The target, ribosome hibernation promoting factor from Pseudomonadota: MKINITGHHLEITNGINDHIHNKIKKIKGHADYILEVKVILSVDNITHNAEANIHLPKTTLHAKCSSNDMYKSIDLLINKLDKQIIKHKEKMTDHHPLDNPKRADFSNEN

The starting design, a 69-residue minibinder: SKTYTFTVDQLNMITGLVIEFGEGFSQKQLNELAKRVKTAVAEDKSLKTYKALRKVVKKLAKEVKAENQ

Folding the sequences together gives this model.
């Protein structure tokens, strides 16, 4: 799994790099098939943006989160991506619940 | 082209202080404060500590507030 971290008009220090790598370990624990994670950080005035693409064998997942604290924006991003990975994993392993209405309720979730 | 490339940690620190001392400011005032703080940090290498930066942000916030009254 490759991890690429880019800052638009800002410097990515070892501290922020290590923070992102540590948070991505959570996502890797749910999906060993991730090919690449591209993270883009930017700041517009006082808005700290964290955006990412997760490259999977057959698709790409994307999220963007913003706050007034870059570490908070990254944590929100990782949580959002983690939820998308879990949903993608369930989609890959789940048979459509034609005969199981209890599973249909979970499929209509949030 | 220029010059004001900051670390993420610097931008976090600047943003936190701008919000703290800019309580009640309009978005225009917050943007102006952030701009002045970034300029001060870029031009004054002695602003290396949180304590020194905090004093400058407090001063600049008072100036921005006074200019919009």
């Amino acid at each position: 799994m490759k991890i690429n971290i880019t800052g638009h008009h800002l410097e990515i220090t070892n501290g922020i790099n290590d923070h992102i790598h540590n948070k991505i370990k959570k996502i890797k624990g749910h999906a060993d098939y991730i090919l690449e994670v591209k993270v883009i950080l930017s700041v517009d005035n006082i808005t700290h943006n964290a955006e990412a693409n997760i490259h999977l064998p057959k698709t790409t997942l994307h999220a963007k989160c913003s706050s007034n604290d870059m570490y908070k924006s990254i944590d929100l991003l990782i949580n959002k991506l983690d939820k998308q990975i879990i949903k993608h994993k369930e989609k890959m392993t789940d048979h459509h619940p034609l005969d199981n209405p209890k599973r249909a309720d979970f499929s209509n979730e949030n | 082209s220029k010059t004001y490339t900051f670390t993420v940690d610097q931008l976090n620190m600047i943003t936190g202080l701008v919000i703290e001392f800019g309580e009640g400011f309009s978005q225009k005032q917050l943007n102006e404060l952030a701009k002045r703080v970034k300029t001060a940090v870029a031009e004054d290498k002695s602003l290396k500590t949180y304590k020194a930066l905090r004093k400058v942000v407090k001063k600049l916030a008072k100036e921005v507030k006074a200019e919009n009254q």

The site on the target combines loop residues (His9 to Glu11, Thr13, Asn45, Ile46, Asn68, Asp69), strand residues (Leu41, Val43, His48) and helix residues (Ile16, Met70, Tyr71). The binder meets it with an N-terminal loop and its first two helices. All structures and outcomes here are computed predictions, not laboratory measurements.

Step 1 puts arginine in place of Thr5, a binder loop residue resting against target Leu10. The variant shows improved predicted binding and becomes the incumbent, the design that later substitutions build on. Arg5 hydrogen-bonds to the Leu10 backbone, which may outweigh a lost contact between binder Ile19 and target Ile46.

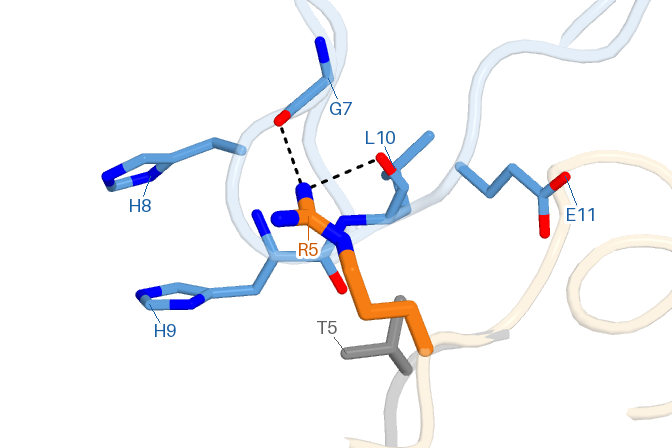
Arginine in place of Thr5 near target His9 and Leu10, with the old side chain gray, the new one orange and target residues blue. The close-ups each come from a single predicted structure, whose polar contacts are dashed; the text goes by what most predictions agree on, which may be fewer bonds.

Step 2 puts lysine in place of Phe6, whose backbone hydrogen-bonds to that of target Glu11, and asparagine in place of Ile19, which touches target Asn68 from helix 1. Against the incumbent, the variant ranks far lower for predicted binding. No reliable complex emerges. Both substitutions remove hydrophobic side chains, and either could be responsible.

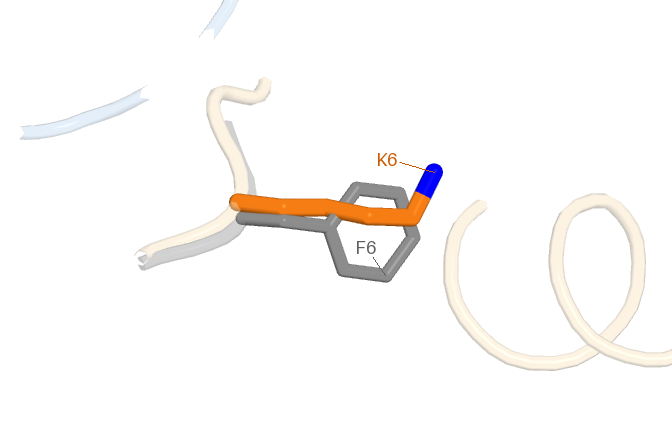
Lysine in place of Phe6, with no target residue near enough to draw.

Step 3 puts tryptophan in place of Thr15, which sits on helix 1 against target Ile46, His48 and Asn68 and hydrogen-bonds to the histidine. Binding is expected to weaken sharply. The binder has no convincing placement, plausibly because a bulky indole cannot reproduce threonine's close fit and hydrogen bond.

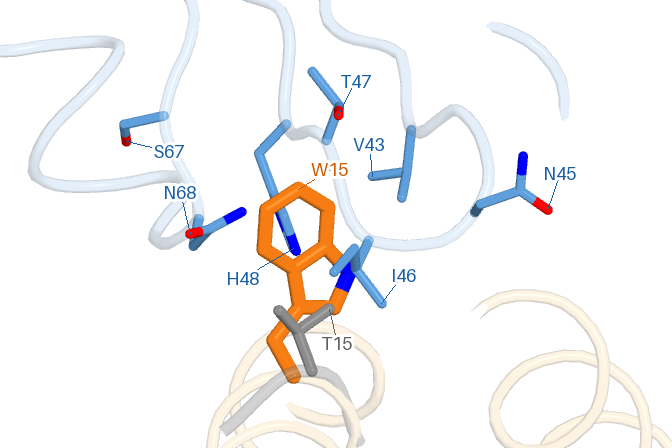
Tryptophan in place of Thr15, overlaid on the earlier pose near target Ile46, His48 and Asn68.

Step 4 puts threonine back in place of Arg5, the partner of target Leu10, and serine in place of Thr15, the partner of target His48. The variant is predicted to lose much of its affinity, and its docking is uncertain. Since the starting design docks with Thr5, suspicion falls on serine, which keeps the hydroxyl but lacks threonine's methyl group for packing.

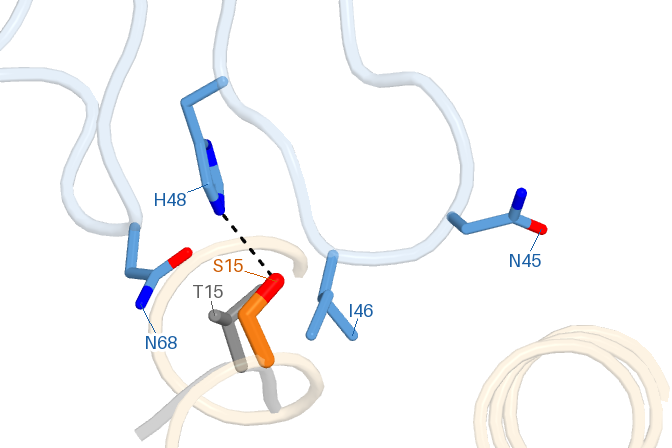
Serine in place of Thr15 near target Ile46, His48 and Asn68.

Step 5 puts asparagine in place of Phe6, backbone-paired with target Glu11, and lysine in place of Thr7, which lies against target Glu11 and Thr13. The variant shows greatly reduced predicted binding, with no dependable contacts to inspect. Lysine near glutamate looks attractive, but the pair of substitutions may disturb the loop's shape.

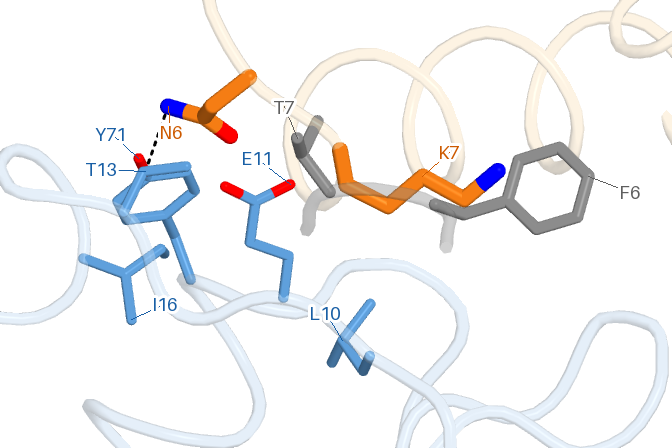
Asparagine in place of Phe6 and lysine in place of Thr7 near target Glu11 and Thr13.

Step 6 puts phenylalanine in place of Thr15, beside target His48, and aspartate in place of Ala52, a helix 3 residue without steady target contact. The variant ranks far below the incumbent for predicted binding and finds no clear position. The ring probably fits poorly, as with tryptophan, though Asp52 may contribute.

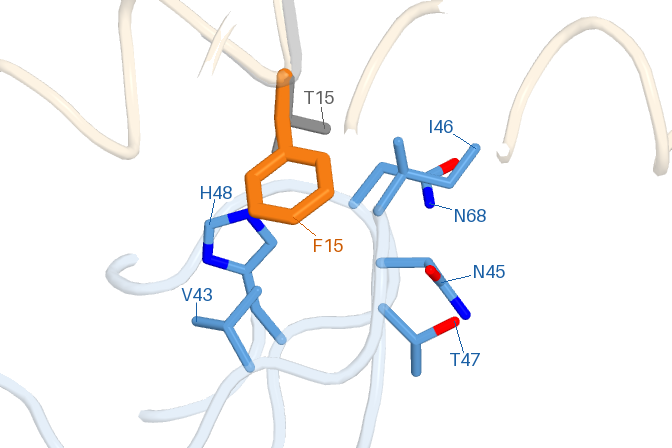
Phenylalanine in place of Thr15, overlaid on the earlier pose near target Ile46 and His48.

Step 7 puts leucine in place of Phe6, paired with target Glu11, and arginine in place of Lys35, which makes no lasting target contact from helix 2. Binding is expected to strengthen, and both are kept. Leu6 preserves the backbone hydrogen bond, Arg35 finds no steady partner, and binder Leu30 loses touch with target Ile46. These contacts do not explain the gain.

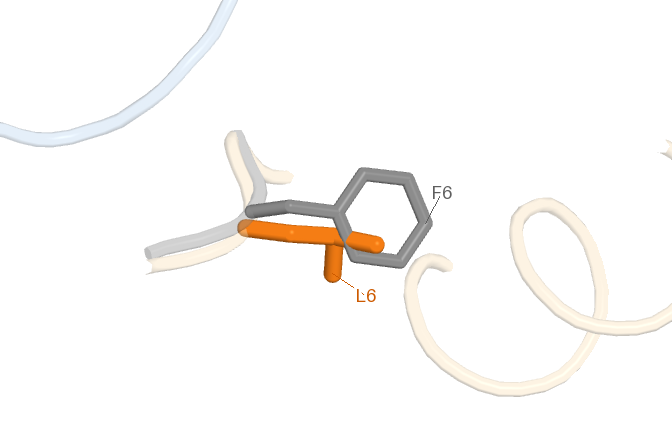
Leucine in place of Phe6, with no target residue within drawing range.

Step 8 puts leucine in place of Thr15, bonded to target His48, and asparagine in place of the unengaged Arg35. A large loss of affinity is predicted, with no trustworthy complex. Leucine's side chain cannot hydrogen-bond to the histidine, a likely cost, although Asn35 is not tested separately.

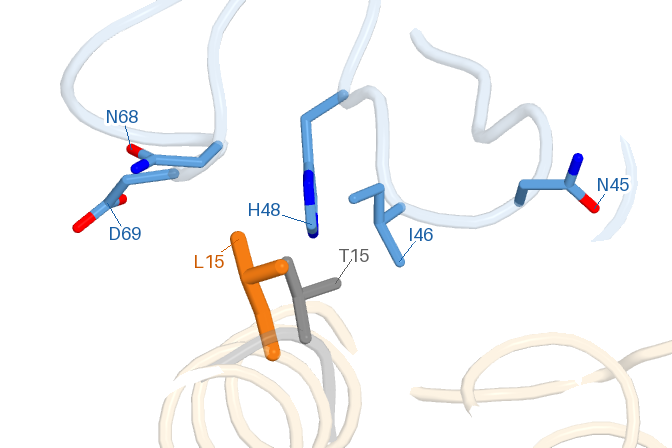
Leucine in place of Thr15 near target Ile46, His48 and Asn68.

Step 9 puts aspartate in place of Asn12 and serine in place of Thr15. Both original residues hydrogen-bond to target His48, and Asn12 also bonds to target Asp69 and the Met70 backbone. The variant shows far weaker predicted binding and no settled placement. Aspartate loses the amide donor and may repel Asp69, but Ser15 alone could account for the drop.

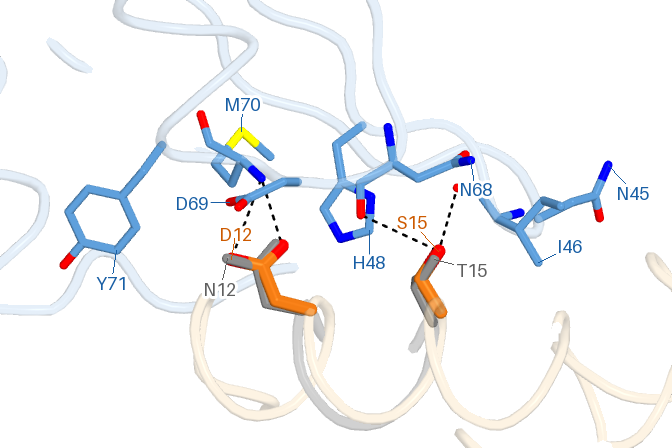
Aspartate in place of Asn12 and serine in place of Thr15 near target His48, Asp69 and Met70.

Step 10 puts threonine in place of Arg5, now lying against target His9, and glutamine in place of Thr15, beside target Ile46 and His48. Compared with the incumbent, predicted binding ranks far lower, and the interface is unresolved. Glutamine is polar but probably too long to mimic threonine, and losing Arg5 may add to the cost.

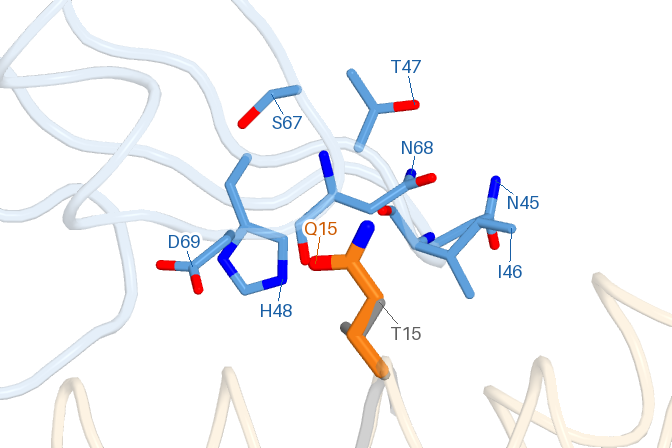
Glutamine in place of Thr15, overlaid on the earlier pose near target Ile46, His48 and Asn68.

Step 11 puts glutamate in place of Val8, which nestles against target Ile16 and Met70 from helix 1. Binding is expected to weaken greatly. No credible docking remains, most likely because this hydrophobic patch would bury a charge.

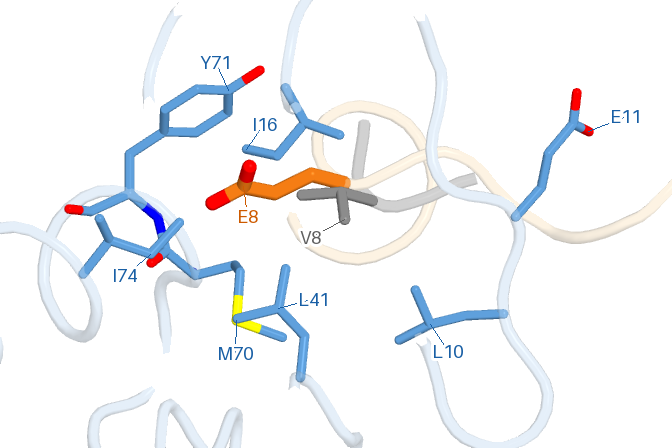
Glutamate in place of Val8, overlaid on the earlier pose near target Ile16 and Met70.

Step 12 changes helix 2, with glutamate in place of Gln29, which has no steady target partner, and isoleucine in place of Lys38, which grazes target Val43 and Asn45. The variant is predicted to gain affinity and becomes the incumbent. Glu29 stays unengaged and Ile38 only brushes Asn45, so the contacts leave the reason open.

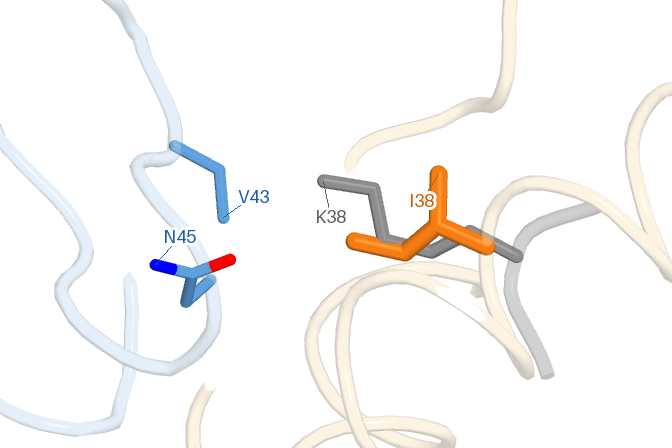
Isoleucine in place of Lys38 near target Val43 and Asn45.

Step 13 puts leucine in place of Ile19, against target Asn68, and alanine in place of Leu33, a helix 2 residue lacking regular target contact. The variant shows improved predicted binding, and both carry forward. Leu19 still meets Asn68, while target Ile46 regains binder Leu30 and loses binder Val18. The helices may have shifted subtly, through either substitution.

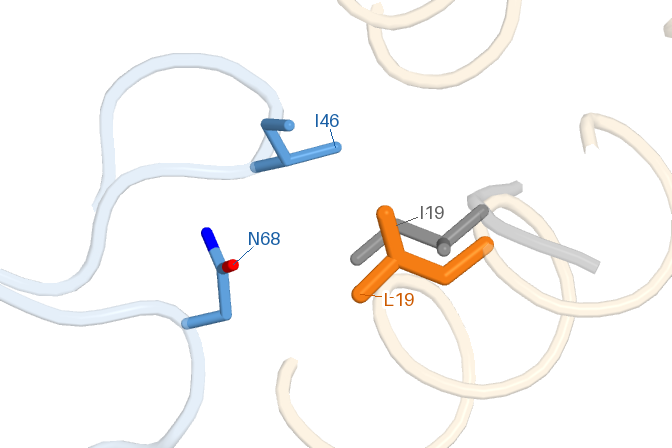
Leucine in place of Ile19 near target Ile46 and Asn68.

Step 14 puts tryptophan in place of Asp9, which hydrogen-bonds to target Tyr71 from helix 1, and isoleucine in place of Ala34, which touches target Asn45 from helix 2. The variant ranks far below the incumbent for predicted binding. Ile34 reaches target Asn45 and Ile46, but Trp9 has no steady partner, and binder Leu11 and Leu30 lose target Val43 and Ile46, respectively. The added bulk may pry the surfaces apart.

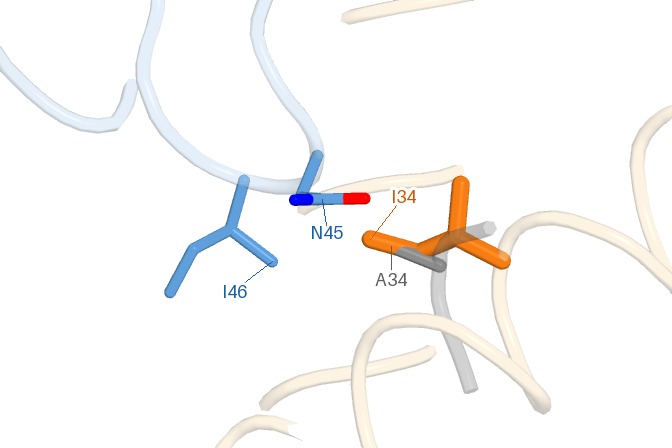
Isoleucine in place of Ala34 near target Asn45 and Ile46.

Step 15 puts isoleucine in place of Gln27, which skims target Ile46, and aspartate in place of Leu30, which leans on that same residue. Binding is expected to weaken severely, and the model cannot place the binder reliably. A charge facing Ile46 is a plausible cause, though either substitution could unsettle helix 2.

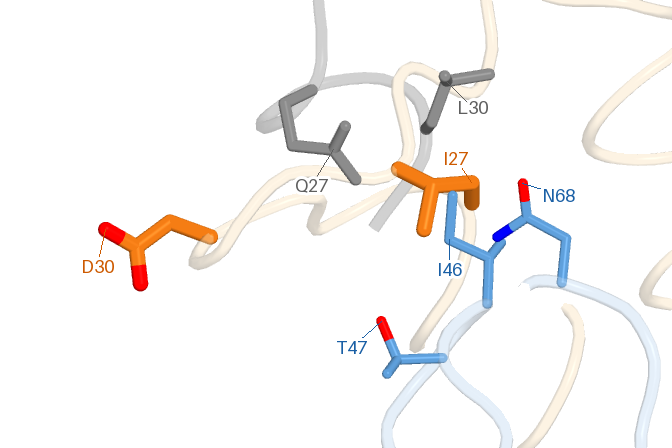
Isoleucine in place of Gln27 and aspartate in place of Leu30, overlaid on the earlier pose near target Ile46.

Step 16 puts asparagine in place of Thr7, against target Glu11 and Thr13, and glutamine in place of Arg35, now lightly touching target Asn45. Predicted affinity stays about the same, so the incumbent stands. Both new residues keep those contacts. Binder Val18 regains target Ile46 while binder Asp9 loses its bond to target Tyr71, changes that may offset each other.

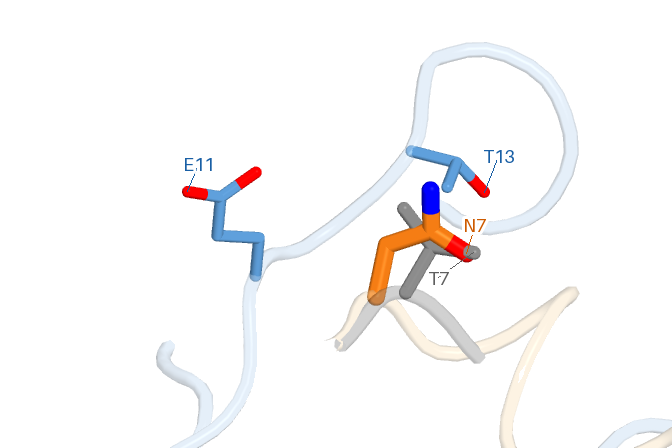
Asparagine in place of Thr7 near target Glu11 and Thr13.

The best design overall comes from step 13: SKTYRLTVDQLNMITGLVLEFGEGFSQKELNEAARRVITAVAEDKSLKTYKALRKVVKKLAKEVKAENQ

It carries Arg5, Leu6, Leu19, Glu29, Ala33, Arg35 and Ile38. Its interface is modelled with confidence, and it ranks far above the start for predicted binding.

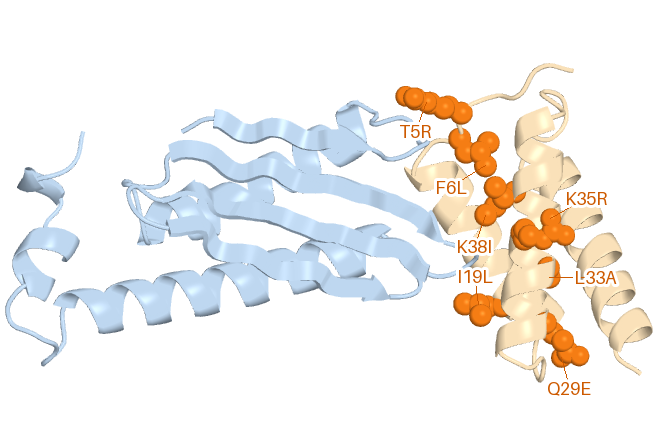
The final complex, with the target pale blue, the binder pale orange and side chains that differ from the start as orange spheres.

Against this target, the predictions favor keeping the central contacts of binder helix 1: hydrophobic Val8 and Leu11 against target Ile16, Met70, Leu10 and Val43, an amide at position 12 for target His48, Asp69 and the Met70 backbone, and above all Thr15. Every variant replacing that threonine fares far worse, suggesting that its hydroxyl, methyl and compact size all matter. The case for Leu11 and Asn12 rests mainly on their contacts.

Around that center, the predictions favor arginine at binder position 5, leucine at 6 with its backbone paired to target Glu11, a small neutral polar residue at 7, and aliphatic residues at 19, 30 and 38, though only Arg5 earns its gain alone. They argue against a negative charge at 8 and, less certainly because those substitutions come in pairs, against aspartate at 12 or 30, polar residues at 6, and extra bulk at 9 and 34.